The target was a bacterial OB-fold domain-containing protein from a Verrucomicrobiota bacterium.

Target sequence: MKAASFAISVALWLLSPALSQAQQPVPVTEAGQHVGQDVLVHGTVENVQLQQDGNLRISFTETNQPDGFSALIVKGTGLDADPRLTFLPKHEMQLQGKVEMDGGRPEIKVTSRDQIVKPPEWQK

Starting nanobody binder, numbered sequentially: QVQLVETGGGLVQPGGSLKLSCAASGSTSSINGMGWYRQAPGKQRELVATMIYNGSTYSEDSVKGRFTISRDNAKNTVYLQMNSLKPEDTAVYYCNAFIYGPVSRQYWGQGTQVTVSS

This is the structural model for those sequences.
């Protein structure tokens, strides 16, 4: 097979419909560029911390500054009482949601397990 | 270290009720929540119900409406009120306590047997 035949086969693959491609995750370091948008973000969980107001804040290694991206698990949803949250630190999380600003901090509010794409056991 | 002691298991007929208790002792000030798992013979341990100390709870669908988790606010003690018991609820029930954080921890009791049988 000639080199030109290989190039034609590659081009035909590239013309295939994009329906076979998954949504590209946005790094948590870039979440602030997507305020107002529903996006899939990814990062490495640093901490899950119970706040005094009862919400749980998930911080990420890549954005571990006071104004860095975080996820907020809203109290009273039942998700805040799920002990599987203890397994998140040091692991990748992929999270779907609308990026909002709260006091200069980009965040996604988490109210449903459907928003947690990775780890996949949350998608029951 | 944290020790968990379960009480209240036993044999009960279908439709009956039991109340499980779990008391935590030791270095308990950092515990964020407590709850219950169960393991039937030949099955994996499964989450039943949990609560965190701000009062939020979580329950598996198979037990919602029948099981109620609660706590004594003055104690590190959590309860599982189990009503309308069915044979499929037969299992060893384990108390669990958990701590969120960058170094998460879980603690387990030794378990208490619940048997639902005619």
């Amino acid at each position: 097979m000639k080199a030109a035949s290989f190039a034609i086969s590659v081009a035909l693959w590239l013309l295939s419909p994009a329906l076979s491609q998954a949504q590209q995750p946005v790094p948590v370091t870039e979440a602030g560029q997507h305020v107002g948008q529903d996006v899939l973000v990814h990062g490495t969980v640093e901490n899950v911390q119970l706040q005094q107001d009862g919400n749980l804040r998930i911080s990420f290694t890549e954005t571990n500054q006071p104004d860095g991206f975080s996820a907020l698990i809203v109290k009273g949803t039942g998700l805040d009482a799920d002990p599987r949250l203890t397994f998140l630190p040091k692991h990748e999380m992929q999270l779907q949601g609308k990026v909002e600003m709260d006091g200069g901090r980009p965040e996604i509010k988490v109210t449903s397990r459907d928003q947690i794409v990775k780890p996949p056991e949350w998608q029951k | 270290q944290v020790q968990l002691v379960e009480t209240g298991g036993g044999l009960v007929q279908p439709g009956g009720s039991l109340k499980l208790s779990c008391a935590a002792s030791g270095s308990t000030s950092s515990i964020n929540g407590m709850g219950w798992y169960r393991q039937a013979p030949g099955k994996q341990r499964e989450l039943v119900a949990t609560m965190i100390y701000n009062g939020s709870t979580y329950s598996e669908d198979s037990v919602k409406g029948r099981f109620t988790i609660s706590r004594d606010n003055a104690k590190n003690t959590v309860y599982l009120q189990m009503n309308s018991l069915k044979p499929e609820d037969t299992a060893v029930y384990y108390c669990n306590a958990f701590i969120y954080g960058p170094v998460s921890r879980q603690y387990w009791g030794q378990g208490t047997q619940v048997t639902v049988s005619s």

All structures and binding effects described here were computed rather than measured.

## Design 1

The binder received aspartate in place of Pro102, a CDR3 residue that lay against target Asn47. Predicted affinity decreased. Asp102 only grazed target Thr86, and binder Ser104 lost its packing there, although binder Tyr58 gained a hydrogen bond to target Arg84. A carboxylate was probably a poor substitute for proline's nonpolar surface.

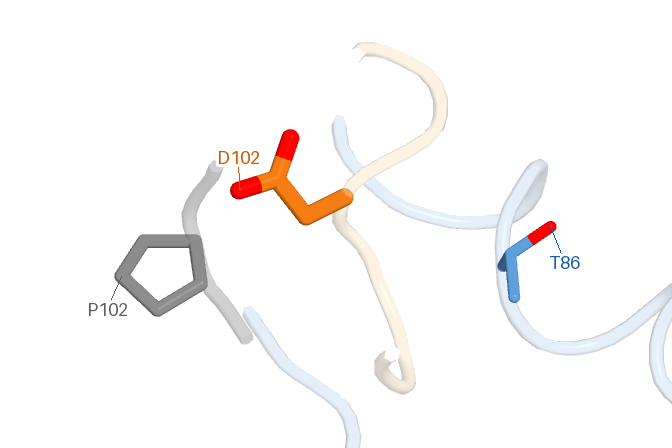
Aspartate (orange) in place of Pro102 (gray), with target Thr86 in blue. Only one of the repeated predictions is pictured each time, with dashes for its possible hydrogen bonds; the description keeps to bonds found in a majority of the models.

## Design 2

This design carried phenylalanine in place of Thr57, which brushed target Gly78 and Ala81, and valine in place of Gly101, which shared a backbone hydrogen bond with target Val48. The pair was predicted to be deleterious. No reliable complex emerged. Valine may have distorted the backbone pairing, but its effect could not be separated from that of phenylalanine.

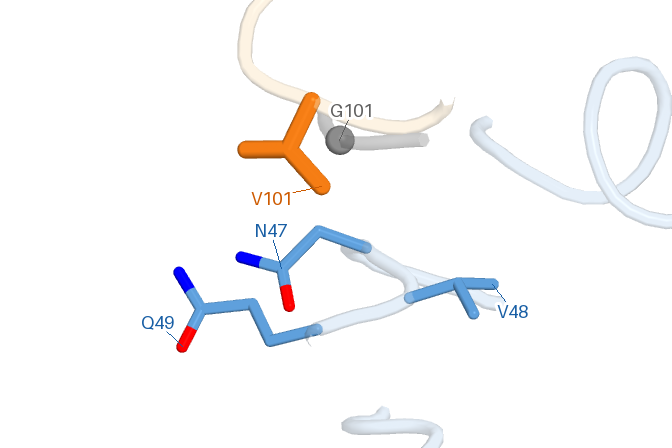
Valine in place of Gly101, with target Asn47, Val48 and Gln49.

## Design 3

Tyrosine was introduced in place of Asn96, a CDR3 residue in marginal contact with target Pro83. The mutation was predicted to be neutral and was not retained. The ring packed against Pro83, and target Arg84 gained a hydrogen bond from binder Tyr58 and a salt bridge from binder Glu60. Binder Asn54 lost its bond to target Gly54, possibly offsetting these gains.

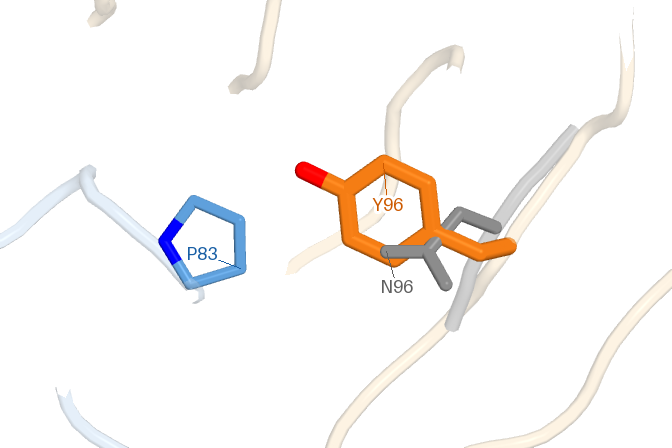
Tyrosine in place of Asn96, with target Pro83.

## Design 4

Threonine in place of Tyr58 accompanied alanine in place of Phe98. The CDR2 tyrosine had rested on target Gly78 and Arg113, and the CDR3 phenylalanine on target Pro83 and Thr86. Predicted affinity decreased sharply, and the binder could not be placed with confidence. Removing both rings presumably sacrificed too much packing surface.

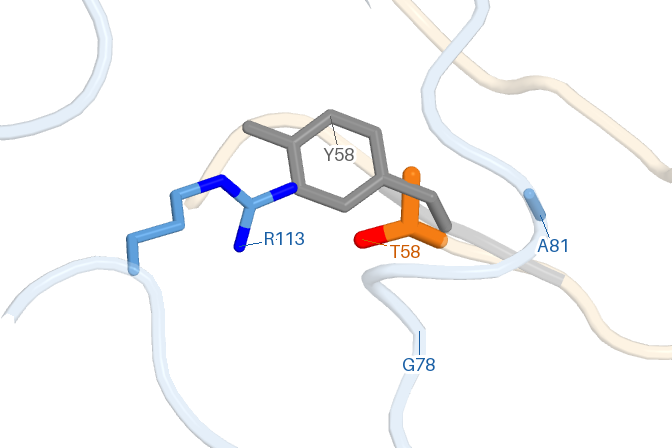
Threonine in place of Tyr58, with target Gly78, Ala81 and Arg113.

## Design 5

CDR2 received aspartate in place of Asn54, which hydrogen-bonded to the backbone of target Gly54, and arginine in place of Ser56, which bonded to target Asp80 and the Gly76 backbone. The combination was predicted to be damaging. The binding geometry was uncertain, but arginine may have been too long to reproduce serine's bonds, or aspartate may have repelled Asp80.

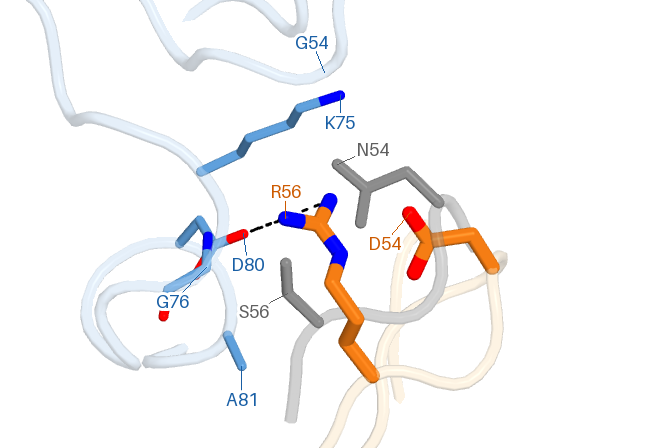
Aspartate in place of Asn54 and arginine in place of Ser56, with target Gly54, Gly76 and Asp80.

## Design 6

The mutations were tyrosine in place of Ser56, the partner of target Gly76 and Asp80, and methionine in place of Phe98, which covered target Pro83 and Thr86. Together they were predicted to be strongly deleterious. No dependable structure resulted, leaving crowding at binder position 56 and loss of the flat ring at 98 as plausible causes.

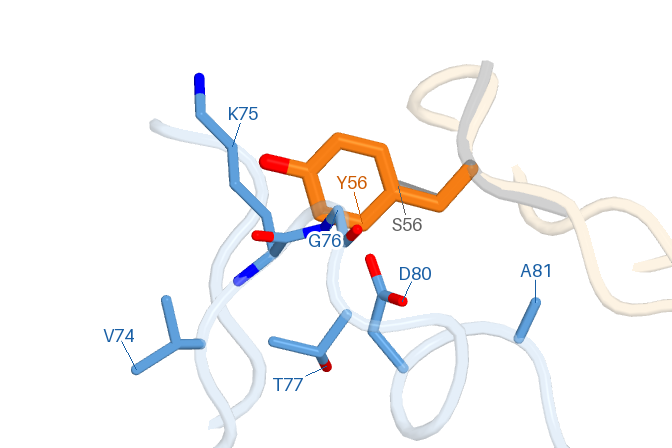
Tyrosine in place of Ser56, with target Gly76, Thr77 and Asp80.

## Design 7

Tyrosine in place of Asn96, at the edge of target Pro83, was paired with asparagine in place of Tyr100. That CDR3 ring had contacted target Val48, Leu56, Leu85 and Thr86 and hydrogen-bonded to the Asp80 backbone. A large decrease in predicted affinity followed, with no credible bound arrangement. Because Tyr96 alone had been tolerated, the likely cause was removal of the ring from a largely hydrophobic patch.

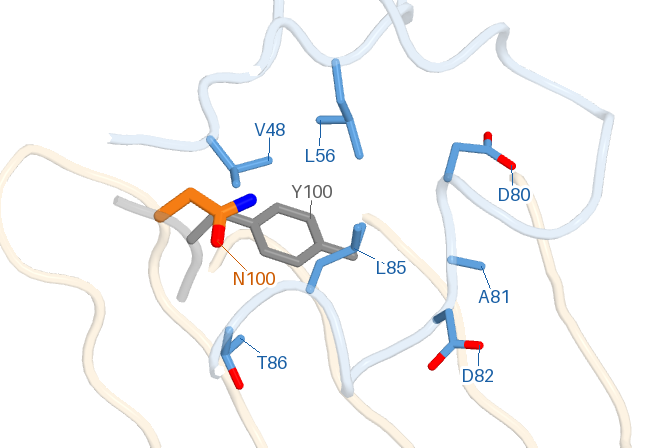
Asparagine in place of Tyr100, with target Val48, Leu56, Leu85 and Thr86.

## Design 8

This design combined tyrosine in place of Thr57, which lightly touched target Gly78 and Ala81, with serine in place of Tyr100, which occupied the target's hydrophobic patch. It was predicted to be severely damaging. Its binding mode was unresolved. A small polar residue probably could not cover the patch, although Tyr57 may also have contributed.

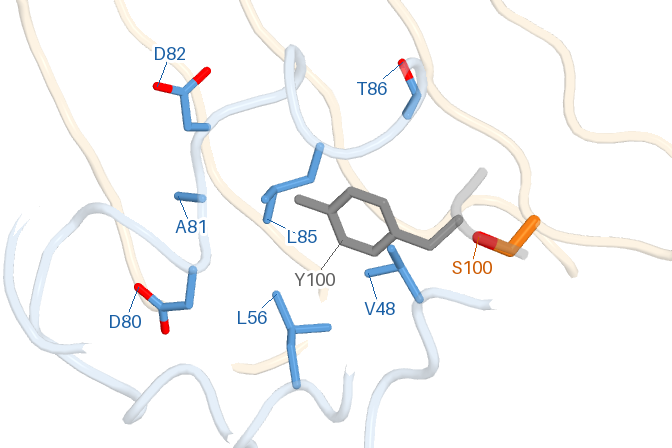
Serine in place of Tyr100, with target Val48, Leu56, Leu85 and Thr86.

## Design 9

CDR3 received phenylalanine in place of Tyr100, on the same patch, and histidine in place of Gln106, which hydrogen-bonded to target Thr86. Predicted affinity increased, and this design became the template.

Phe100 lost the bond to target Asp80 and the Val48 contact but stayed against Leu56, Leu85 and Thr86. His106 preserved the Thr86 bond and added packing with target Phe87. Elsewhere, binder Tyr53 reached target Leu50 and binder Tyr58 engaged target Asp82 and Arg84, while binder Asn54 lost its bond to target Gly54. The ring at position 100 appeared to matter more than its hydroxyl, though neither mutation was tested alone.

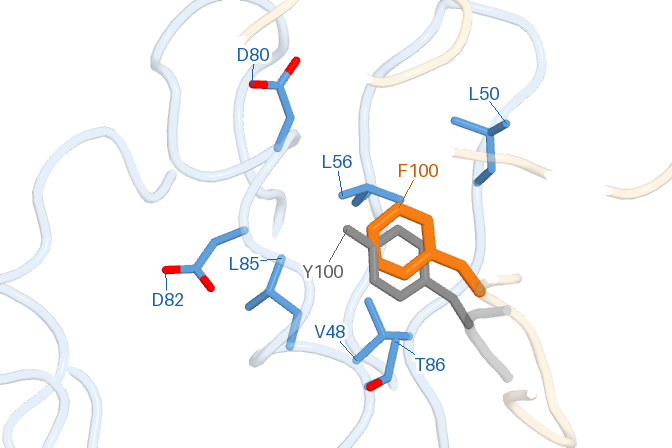
Phenylalanine in place of Tyr100, with target Leu56, Asp80, Leu85 and Thr86.

## Design 10

Lysine in place of Tyr58 was combined with isoleucine in place of Phe98. In the template, the tyrosine contacted target Ala81, Asp82, Arg84 and Arg113, and the phenylalanine met target Pro83. The mutations were predicted to be highly deleterious, and no convincing complex formed. The two arginines may have repelled lysine, and branched isoleucine may have fitted poorly against Pro83.

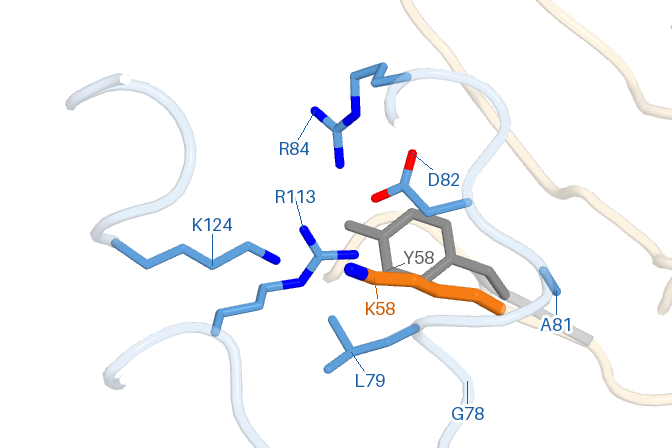
Lysine in place of Tyr58, with target Ala81, Asp82, Arg84 and Arg113.

## Design 11

Aspartate in place of Pro102 was tested on the current template, where the proline rested against target Gln49. Predicted affinity decreased. Asp102 made only glancing contact with target Asn47 and Gln49, and binder Phe100 lost its packing with target Leu85. Negative charge near target Glu46 may have added to the cost.

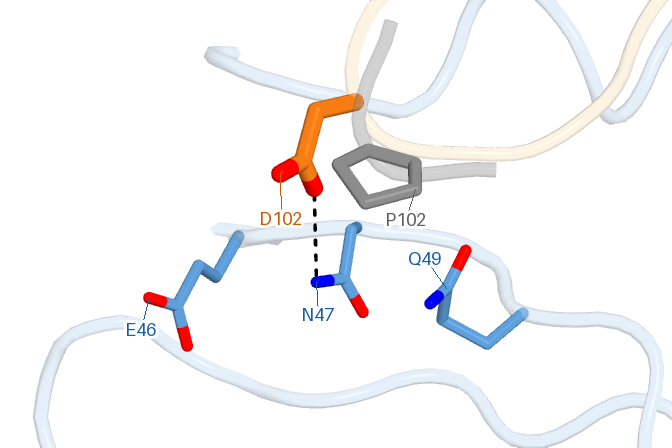
Aspartate in place of Pro102, with target Glu46, Asn47 and Gln49.

## Design 12

CDR2 carried leucine in place of Ser56, which bonded to target Asp80, and proline in place of Tyr58, which contacted target Ala81, Asp82, Arg84 and Arg113. This was predicted to be very damaging. The binder's position was indeterminate. Leucine's side chain could not supply serine's hydrogen bond, and proline may have strained the backbone.

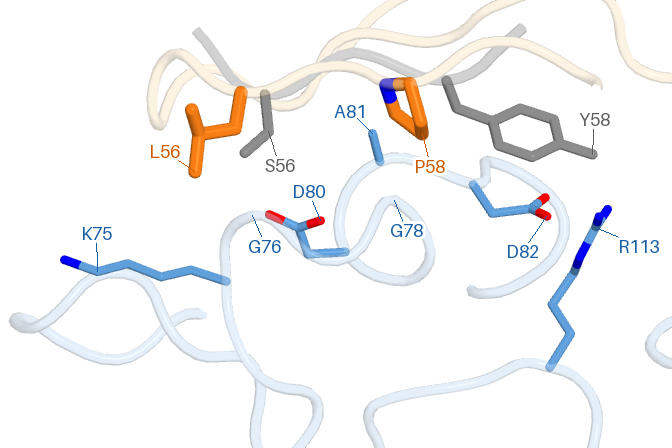
Leucine in place of Ser56 and proline in place of Tyr58, with target Asp80, Ala81 and Arg113.

## Design 13

The sole mutation was isoleucine in place of Pro102, the neighbor of target Gln49. It was predicted to be beneficial and entered the template. Ile102 packed against target Asn47 and formed a backbone hydrogen bond with it. Binder Asn54, Phe98 and Phe100 regained contacts with target Gly54, Thr86 and Val48, respectively, while packing with target Asp82 and Phe87 was lost. Isoleucine probably helped by keeping a nonpolar surface while freeing the backbone from proline's ring.

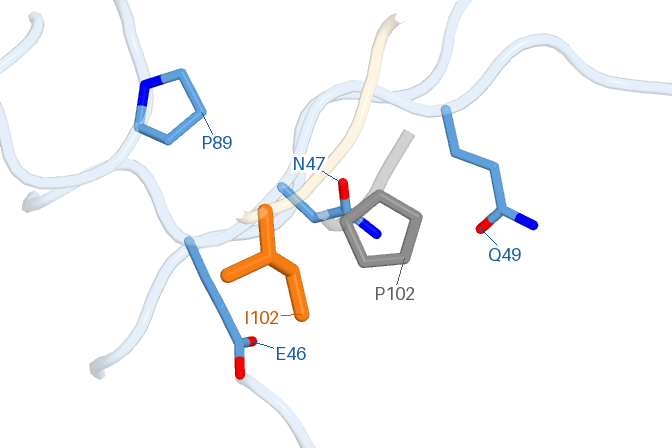
Isoleucine in place of Pro102, with target Glu46, Asn47 and Gln49.

## Design 14

Asparagine was introduced in place of Tyr58, which lay against target Gly78, Ala81 and Arg113 and bonded to Arg84. The mutation was predicted to be tolerated, and the template stayed unchanged. Asn58 kept the Ala81 contact and hydrogen-bonded to Arg113, while binder Asn54 gained a bond to target Asp80. These polar contacts apparently compensated for the ring.

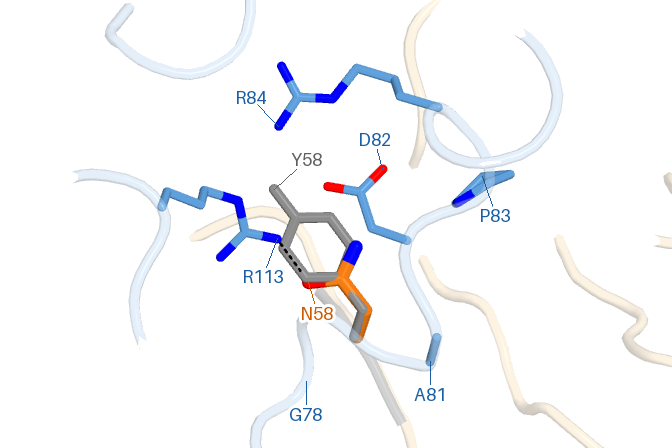
Asparagine in place of Tyr58, with target Ala81, Arg84 and Arg113.

## Design 15

This design had threonine in place of Asn54 and alanine in place of Ser104. The original residues touched target Gly54 and Thr86, respectively, and hydrogen-bonded to their backbones. The pair was predicted to be advantageous and was carried forward. Thr54 scarcely reached Gly54, Ala104 kept only the packing with Thr86, and binder Tyr58 regained target Asp82. Both hydrogen bonds seemed dispensable, but the contacts did not clearly explain the gain.

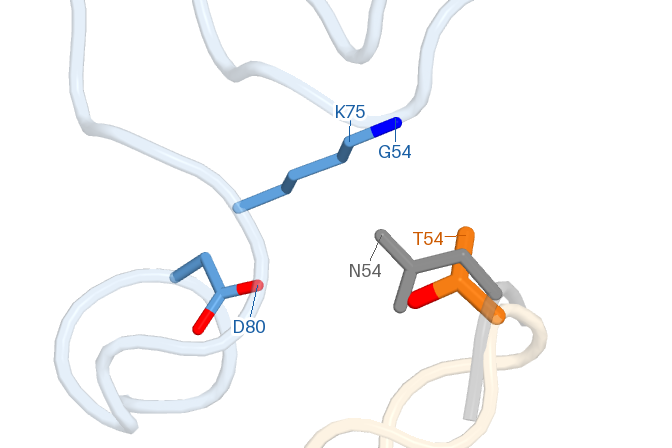
Threonine in place of Asn54, with target Gly54, Lys75 and Asp80.

## Design 16

Leucine was introduced in place of both Ile52, which packed against target Asp80 and Ala81, and Ser56, which bonded to Asp80. Predicted affinity decreased steeply, and no trustworthy complex was obtained. The result again suggested a need for a small polar residue at binder position 56, although the altered branching at 52 could also have mattered.

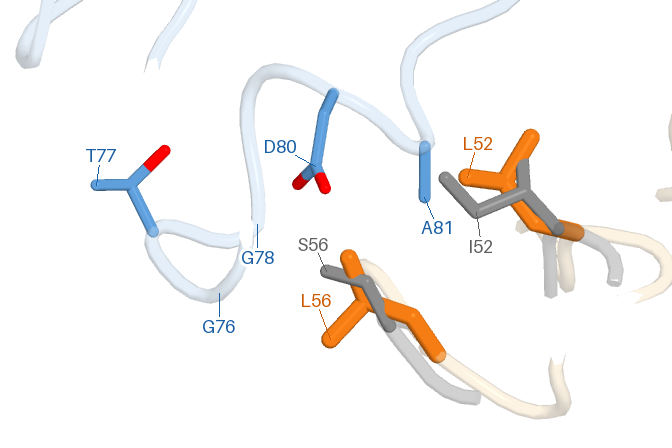
Leucine in place of both Ile52 and Ser56, with target Gly76, Asp80 and Ala81.

## Design 17

CDR3 received tyrosine in place of Phe98, which covered target Pro83 and Thr86, and lysine in place of His106, which contacted target Thr86 and Phe87. The design was predicted to be strongly deleterious. Tyr98 nevertheless kept its packing and bonded to the backbone of target Ala81, while Lys106 retained the Thr86 bond and Phe87 contact but no longer packed against Thr86. Binder Tyr37 gained contact with Pro83, and binder Tyr58 lost target Asp82. These modest shifts did not account for so large an effect.

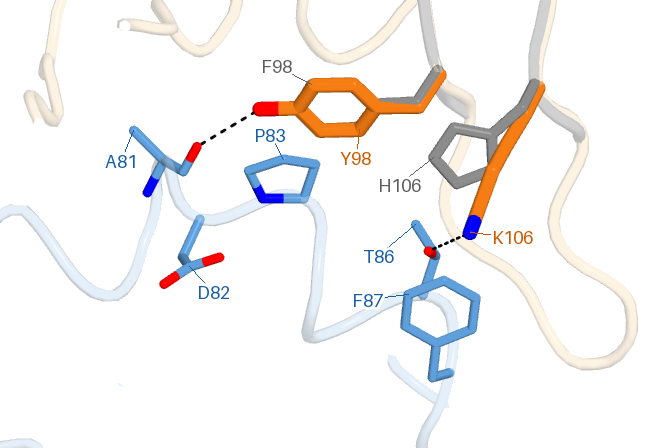
Tyrosine in place of Phe98 and lysine in place of His106, with target Ala81, Pro83, Thr86 and Phe87.

## Final design and target preferences

Design 15 was the best overall, with a large increase in predicted affinity over the start. It carried the new residues Thr54, Phe100, Ile102, Ala104 and His106.

Final sequence: QVQLVETGGGLVQPGGSLKLSCAASGSTSSINGMGWYRQAPGKQRELVATMIYTGSTYSEDSVKGRFTISRDNAKNTVYLQMNSLKPEDTAVYYCNAFIFGIVARHYWGQGTQVTVSS

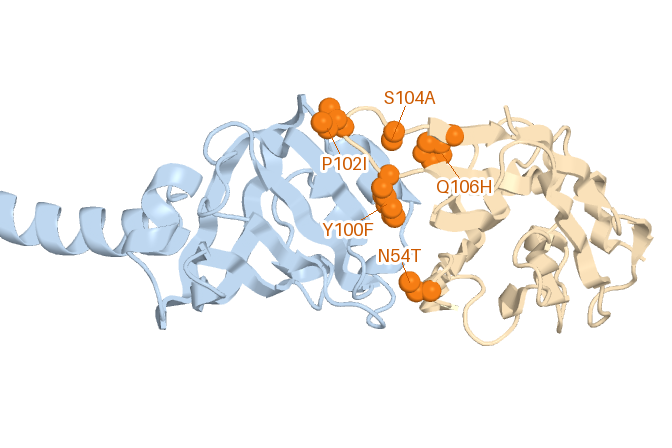
The final complex, with the target pale blue, the binder pale orange and the mutated side chains as orange spheres.

The predictions favored a largely nonpolar CDR3. Binder Phe100 covered target Val48, Leu56 and Leu85, while binder Phe98, Ala104 and His106 lined the target's helical surface at Pro83, Thr86 and Phe87. Binder Gly101 and Ile102 supplied backbone hydrogen bonds to the target strand at Val48 and Asn47.

In CDR2, they favored Thr50 and Ile52 beside target Ala81, a small hydrogen-bonding residue at position 56 for target Asp80, and an uncharged hydrogen-bonding residue at 58, tyrosine or asparagine, near target Arg84 and Arg113.

The clearest feature to avoid was aspartate at binder position 102. The predictions also disfavored small polar residues at 100, bulky residues at 56, valine at 101 and every tested replacement of Phe98, although these conclusions rested on paired mutations.